Side-chain chemistry of a nanobody against a putative pre-16S rRNA nuclease

The site on this target, a putative pre-16S rRNA nuclease from Campylobacterales, posed a problem of mixed chemistry. A helix and neighboring strands and loops placed hydrophobic side chains close to lysines, acidic residues and polar backbone groups. A binder had to cover the greasy parts without depriving the polar ones of partners. The structures and binding effects described here were all computed, and experiments would be needed to confirm them.

Target sequence: MKTLALDIGLKRIGLALCINKTIAMPLDAVIRKNRNQAANEIRKYIKEYDINTLVVGIPIGGSGEDEMCKRIKHFVSLLEFDKEIFFVDESFSSKKAQEFKIANLKKKDGKLDSLAAYLILKDFYGLI

Starting nanobody (VHH) sequence: EVQLVESGGGLVQAGGSLRLSCVASGIGADTDSMAWYRQPPGNERDWVATIILDYTGYADSVKGRFTVSRDNAKNTLYLQMNSLEPEDTATYYCWDLLKQIWGQGTLVTVSS

Modelled complex:
Amino acid sequence: MKTLALDIGLKRIGLALCINKTIAMPLDAVIRKNRNQAANEIRKYIKEYDINTLVVGIPIGGSGEDEMCKRIKHFVSLLEFDKEIFFVDESFSSKKAQEFKIANLKKKDGKLDSLAAYLILKDFYGLI
Amino acid sequence: EVQLVESGGGLVQAGGSLRLSCVASGIGADTDSMAWYRQPPGNERDWVATIILDYTGYADSVKGRFTVSRDNAKNTLYLQMNSLEPEDTATYYCWDLLKQIWGQGTLVTVSS
Repeated sequence: MKTLALDIGLKRIGLALCINKTIAMPLDAVIRKNRNQAANEIRKYIKEYDINTLVVGIPIGGSGEDEMCKRIKHFVSLLEFDKEIFFVDESFSSKKAQEFKIANLKKKDGKLDSLAAYLILKDFYGLI
Repeated sequence: EVQLVESGGGLVQAGGSLRLSCVASGIGADTDSMAWYRQPPGNERDWVATIILDYTGYADSVKGRFTVSRDNAKNTLYLQMNSLEPEDTATYYCWDLLKQIWGQGTLVTVSS
């Protein structure tokens, strides 16, 4: 069983993989040049890792929630993922990831963007 | 607050058809990102189908037999179930993926 988690942002999409609900790891983030390019790159990850479950972070609360949720819905529909999809509240995971981003400002390799996705997976599967 | 109410369940013979409905009501209700789940007697809930905007996906066990759709004017999600088998016997629930809300469920019993 392989799960791909997405933290869909405006400029980057954070990625993380979980194998057999037990081993979670961040992957390289996808840079968003446009929505079709980003969707195609994520479809390649889905095929390469034989992903059978998708977990997508969503923002909860605030006035911007509706607009970001619309963007997330649309992007997920472009993935044409034909297996089970879960949307999860990313509030805590995104906050923890941002604290790491502040502490680690010199790294621009995309792994901090994928840290939020990784934390989403650990919370989703109850991994410590 | 948004509520989801399923209907259309019942007893049907194998090979038959049913159409389930899920009405979303309340302030902010919509059917943009919805799923159907089912819980067979004594088992966990299993994913059946998802609809996100214009895209639909189905569990392998129901592909070609079940169709999810919606009527935006009525805030209603549908599940058309054809060629029903005894293994389709379950309580069927609609689920709002973004609002994280379950319906109360509607029982489908398929007899041989």

Residues were numbered sequentially along each chain, without an antibody numbering scheme. At the start, binder D32 in CDR1 formed a salt bridge with target K73. In CDR2, I52, L53 and Y55 lay against the target's helix and the strand and loop beside it. In CDR3, L97 and L98 met the target's hydrophobic strand residues, and Q100 hydrogen-bonded to the backbone of target F87. Framework Y37 and W47 rested on the target's K83–E84 loop segment. A script chose the mutations, all in the binder, and each trial was compared with the best design so far.

Trial 1 made I52L+Y55V in CDR2, and the predicted gain was large. I52 had contacted target K73 and F87, and leucine kept both while also reaching V76 and S77 on the helix. Y55 had lain against target E80 and F81, with a hydrogen bond to the E80 backbone. The smaller valine gave up that bond and sat against S77 and E80, and binder L53 lost contact with target H74. Closer coverage of the helix may have outweighed these losses, though neither mutation could be credited alone. Both were carried forward.

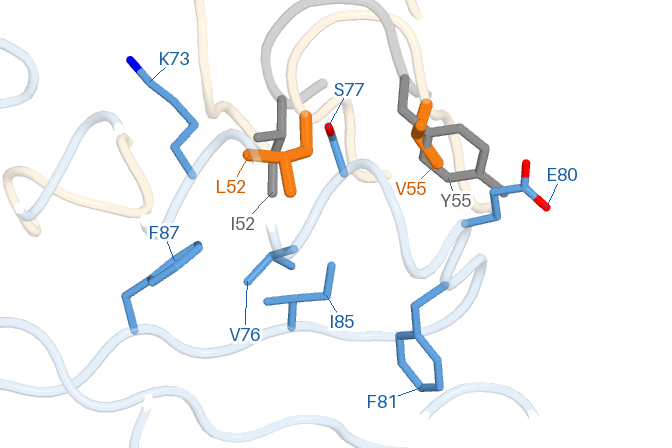
I52L+Y55V near target K73, V76, S77, E80 and F87, with old side chains in gray, new ones in orange and target residues in blue. In every panel, a dashed line is a polar contact in that particular model; the discussion ignores those that don't recur across predictions.

In trial 2, L52V+Q100R ranked better. The shorter V52 only grazed target K73, V76, S77 and I85. In CDR3, R100 lost the hydrogen bond that glutamine had made to the target F87 backbone and kept only a faint contact with that residue. Both positions made weaker contacts than before, so the contacts did not explain the gain. This variant became the best design so far.

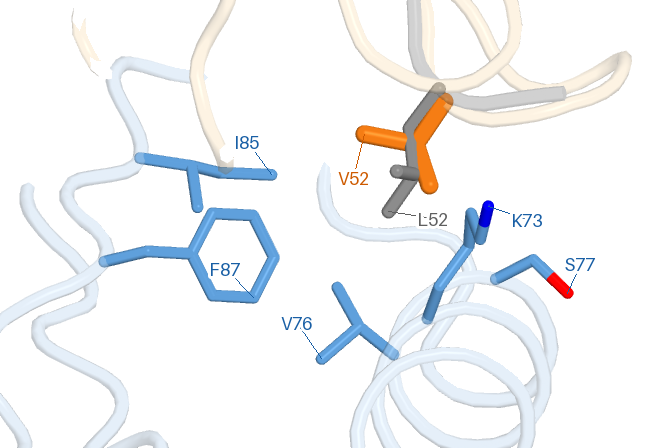
L52V beside target K73, V76, S77, I85 and F87.

Trial 3, V55Y+R100Q, restored two starting residues and was computed to be strongly unfavorable. Q100 recovered its hydrogen bond to the target F87 backbone, but Y55 contacted only target E80, where valine had also covered S77, and the binder shifted on the target. The bulky ring may have fitted poorly beside the helix, although the loss of arginine could also have mattered. V55 and R100 stayed.

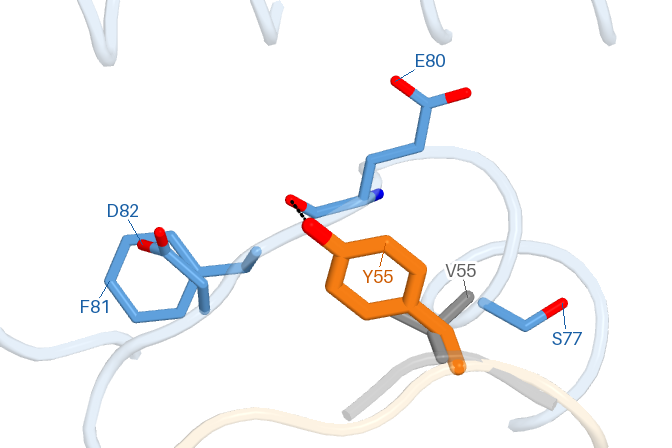
V55Y with target S77, E80, F81 and D82.

The predicted effect of Y58L+R100Y in trial 4 was strongly negative. Binder position 58 in CDR2 kept its hydrogen bond to target D82, which joined the two backbones and needed no particular side chain. Y100 lay against target F87 and bonded to its backbone, a fuller contact than arginine had made. These contacts did not account for the loss, and the pair was dropped.

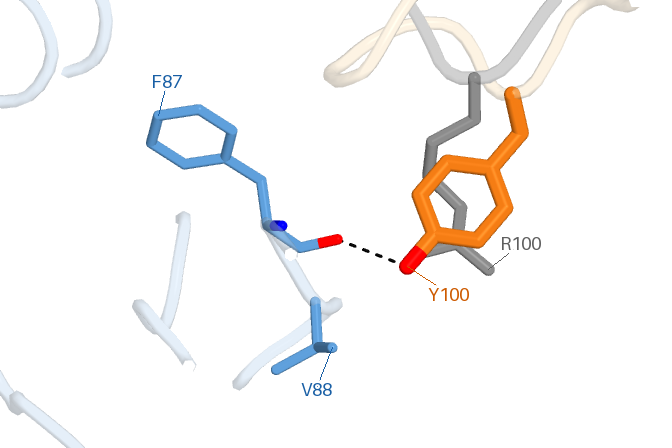
R100Y next to target F87 and V88.

Trial 5 introduced D32E+R100L, which ranked far worse. No reliable binding arrangement was predicted, so there were no new contacts to examine. Binder D32 had rested against target K73 and paired with its charge, while R100 had only brushed target F87. Glutamate kept the negative charge on a longer side chain, and leucine removed a positive one, but their effects could not be separated. Neither was kept.

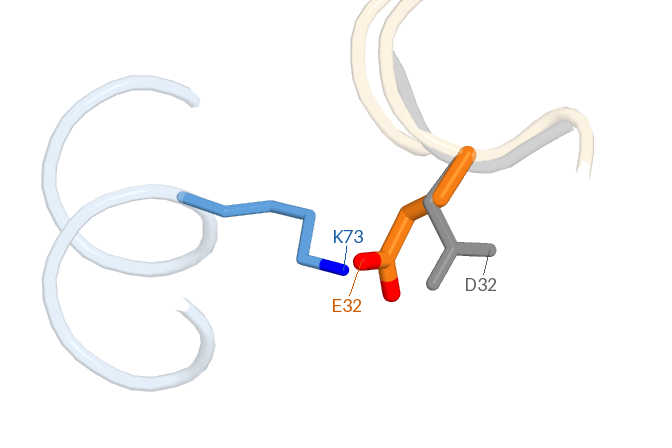
D32E near target K73, with the variant superimposed on the earlier design's pose.

In trial 6, V52L+L98H gave a predicted gain. Leucine at 52 again sat firmly against target K73, V76 and F87. In CDR3, L98 had made nonpolar contacts with target I58, K73 and F87. Histidine exchanged the F87 contact for one with C69 and added hydrogen bonds to K73 and the backbone of target P59. Its ring, which offers both a flat face and polar nitrogens, plausibly suited this partly greasy, partly polar spot, although the return of leucine may have contributed too.

Nearby, binder L97 gained contact with target I85, while D32 kept its salt bridge to target K73 but no longer nestled against it. In this model, binder R100 also bonded to the target F87 backbone, and L53 lay along target K73, H74 and S77. Both mutations were carried forward into the new best design so far.

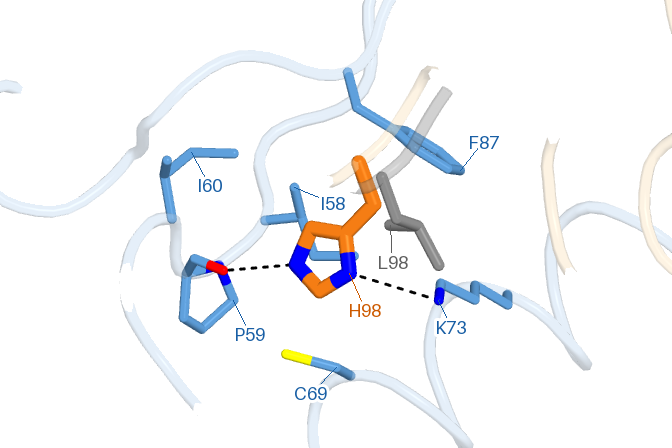
L98H among target I58, P59, I60, C69, K73 and F87.

Trial 7 changed adjacent CDR3 residues with L97I+H98F, and the result ranked worse. I97 kept target F87 but lost I85. F98 covered target I58, C69, K73 and F87, yet could make neither of histidine's hydrogen bonds. Binder L52 traded target K73 for S77, L53 lost target H74, and R100 lost its backbone bond. The added hydrophobic surface apparently did not repay the lost polar contacts and packing, and L97 and H98 stayed.

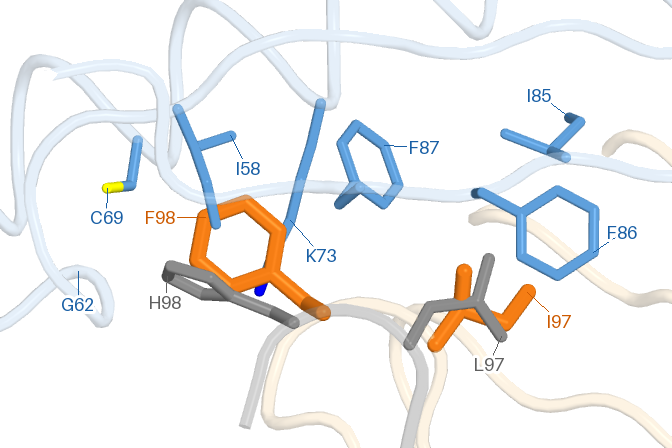
L97I+H98F with target I58, C69, K73, I85 and F87.

A large predicted loss followed L53Y+R100Y in trial 8. Y53 kept target K73 and H74 but left S77, which binder L52 picked up. Y100 retained the bond to the target F87 backbone and also lay against that residue. Around target K73, the salt bridge from binder D32 disappeared and a hydrogen bond from binder S33 appeared. Exchanging a charge pair for a neutral bond may have been costly. The variant was set aside.

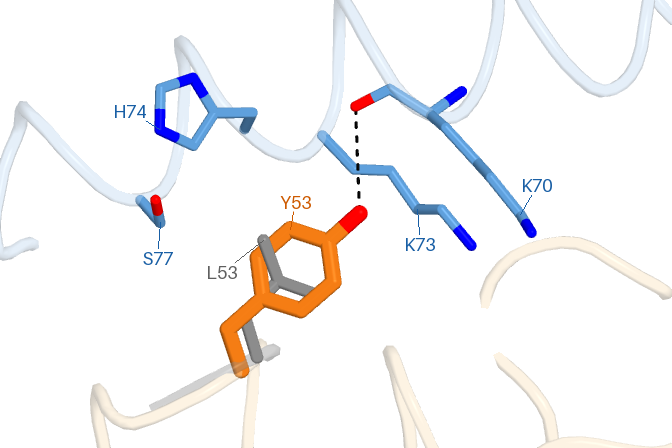
L53Y beside target K70, K73, H74 and S77.

Trial 9, S33Y+L53Q, was computed to be highly unfavorable. The model could not place this binder with confidence. In CDR1, the small S33 had been just within reach of target K73 and F87, and L53 had covered target K73, H74 and S77. Tyrosine may have crowded the first spot, or polar glutamine may have been a poor replacement for leucine on the helix. Neither mutation was retained.

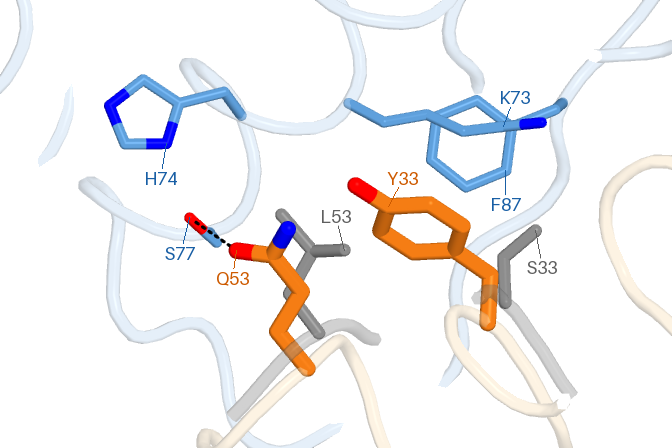
S33Y+L53Q with target K73, H74, S77 and F87.

Trial 10 applied D32E+R100L again, now in the design carrying L52 and H98, and it ranked far worse. This time the complex could be modelled, and E32 preserved the salt bridge with target K73. L100 lost arginine's hydrogen bond to the target F87 backbone and made only slight contact there, while binder H98 lost its bond to the target P59 backbone. Keeping the charge pair was not enough, perhaps because CDR3 was less well anchored. The pair was again discarded.

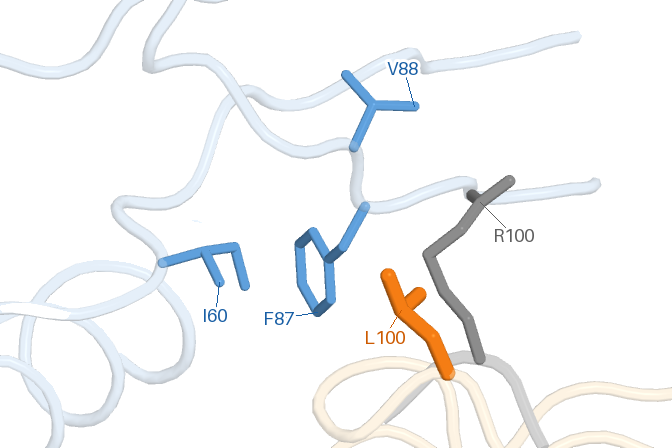
R100L near target I60, F87 and V88.

For L97V+R100V in trial 11, the predicted effect was strongly negative. V97 contacted target F86 and F87, where leucine had covered I85 and F87. V100 hardly reached target F87 and made no bond to its backbone. The salt bridge between framework D60 and target K83 was also lost. Short, branched side chains probably held the strand less well, and the best design so far was unchanged.

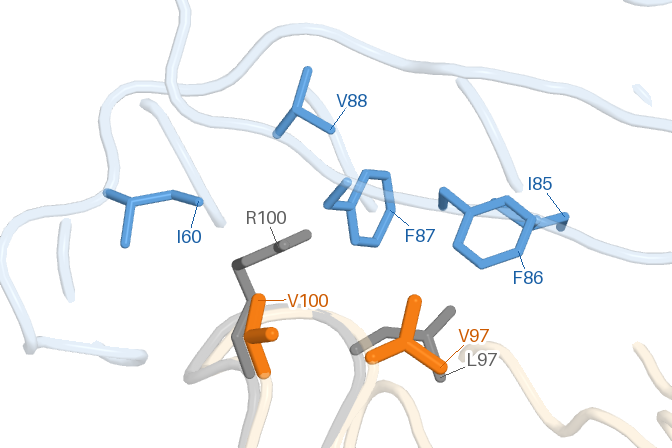
L97V+R100V with target I60, I85, F86, F87 and V88.

Trial 12 combined S33F+Y58D and produced a large predicted loss. F33 pressed against target K73, V76 and F87, far more contact than serine had made. However, binder L52 lost K73 and V76 while gaining target I85, and binder D32 lost its salt bridge, suggesting that the ring displaced existing partners. Binder D58 lost the backbone bond to target D82 and scarcely touched it, possibly because the two acids repelled each other. Both mutations were dropped.

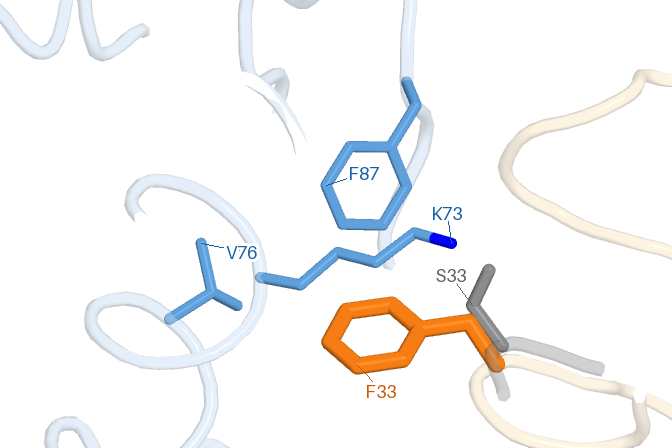
S33F against target K73, V76 and F87.

With D30A+R100L, trial 13 ranked far worse. The prediction gave no dependable placement for the binder. D30 in CDR1 had only skimmed target G64 and K73, whereas R100 had bonded to the target F87 backbone. The result matched the earlier losses involving L100, but removing an acid near a lysine could also have contributed. D30 and R100 were kept.

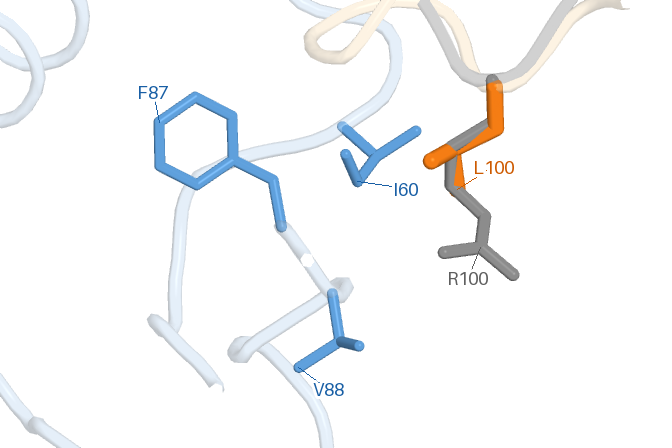
R100L near target I60, F87 and V88, with the variant overlaid on the earlier design's pose.

In trial 14, L52T+L53D was computed to be very unfavorable. The binder's position became uncertain. The two CDR2 leucines had together covered target K73, H74, V76, S77 and F87. A small polar residue and an acid probably could not replace that hydrophobic cover, even with a lysine close by. The leucines remained.

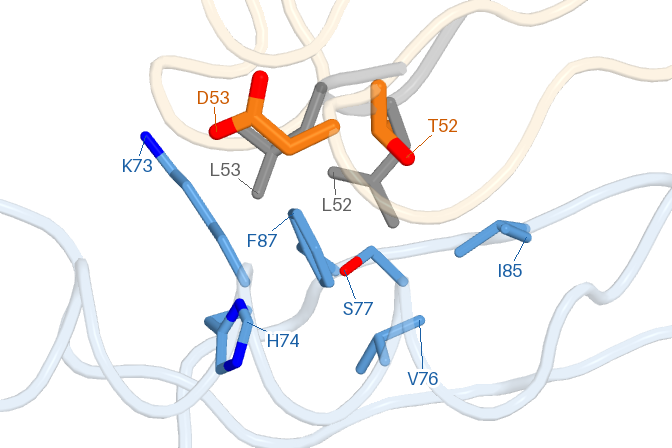
L52T+L53D by target K73, H74, V76, S77 and F87, with the variant placed on the earlier design's pose.

Trial 15 made G57T+H98Y, and the predicted loss was large. G57 in CDR2 had made little contact with target D82. Threonine lay against target F81 and D82 and bonded to the F81 backbone, and binder W47 also reached D82. However, binder Y58 lost its backbone bond to target D82, and binder D60 lost its salt bridge to target K83. Y98 covered target I58, I60, C69 and K73 without histidine's hydrogen bonds, and contact with target S77 passed from binder L53 to L52. The added bulk seemed to come at the expense of established polar links, and the variant was not kept.

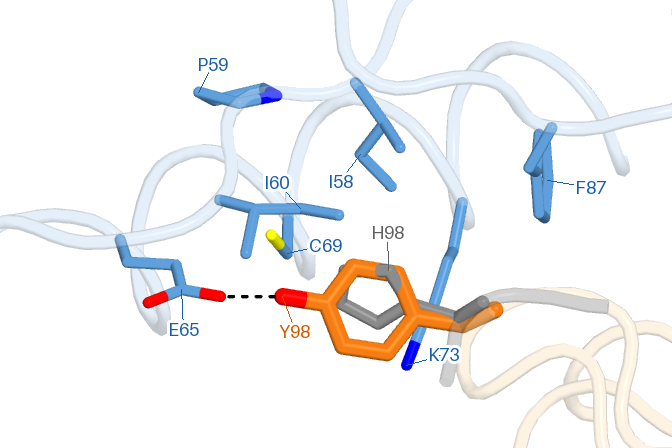
H98Y among target I58, P59, I60, C69, K73 and F87.

Trial 16, G57N+L97V, ranked far worse. No trustworthy model of the complex emerged. Asparagine added a side chain where glycine had allowed unusual backbone freedom near target D82, and valine shortened the residue that had covered target I85 and F87. Either could have disturbed the fit, and neither was retained.

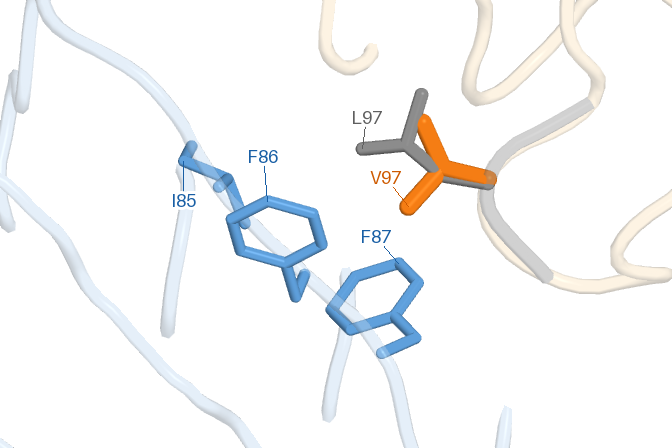
L97V near target I85, F86 and F87, with the variant superimposed on the earlier design's pose.

The best design overall came from trial 6. It differed from the start by I52L+Y55V+L98H+Q100R, ranked far better than the start, and had a confidently predicted interface.

Final sequence: EVQLVESGGGLVQAGGSLRLSCVASGIGADTDSMAWYRQPPGNERDWVATILLDVTGYADSVKGRFTVSRDNAKNTLYLQMNSLEPEDTATYYCWDLHKRIWGQGTLVTVSS

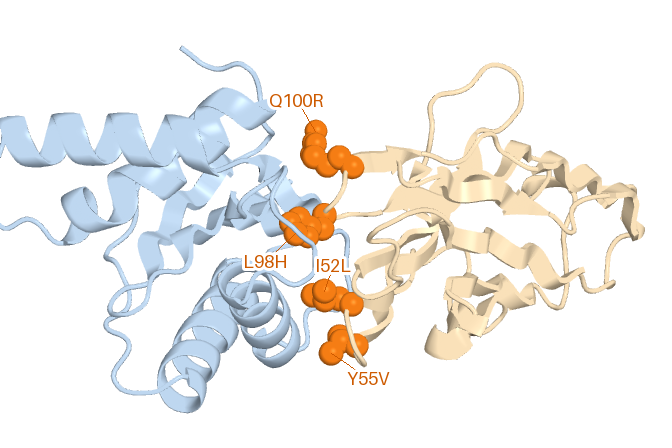
The whole final complex, with the target in pale blue, the binder in pale orange and side chains that differ from the start as orange spheres.

The predictions favored aliphatic cover of the target's helix and adjoining strand, with polar partners around it. Leucine suited binder position 52 against target K73, V76 and F87, although valine also appeared in an improved design. Leucine was likewise favored at 53 along the helix and at 97 over target I85 and F87, with a compact valine at 55 by target S77 and E80.

Target K73 was central in the best model, pairing with the acid of binder D32 and hydrogen-bonding to binder H98, which also reached the target P59 backbone. Arginine was favored at binder position 100 by the target F87 backbone, although contacts explained this only in part. The target's D82–E84 loop was held by the binder's Y58 backbone, its acidic D60, and its aromatic Y37 and W47, with a possible like-charge repulsion remaining between binder K63 and target K83.

The predictions argued against bulky rings at binder positions 33, 53 and 55, polar replacements for the CDR2 leucines, side chains at 57, an acid at 58, beta-branched residues at 97, larger aromatics at 98 and uncharged replacements for R100. Because mutations always came in pairs, these remained patterns across variants and did not establish the effect of any single residue.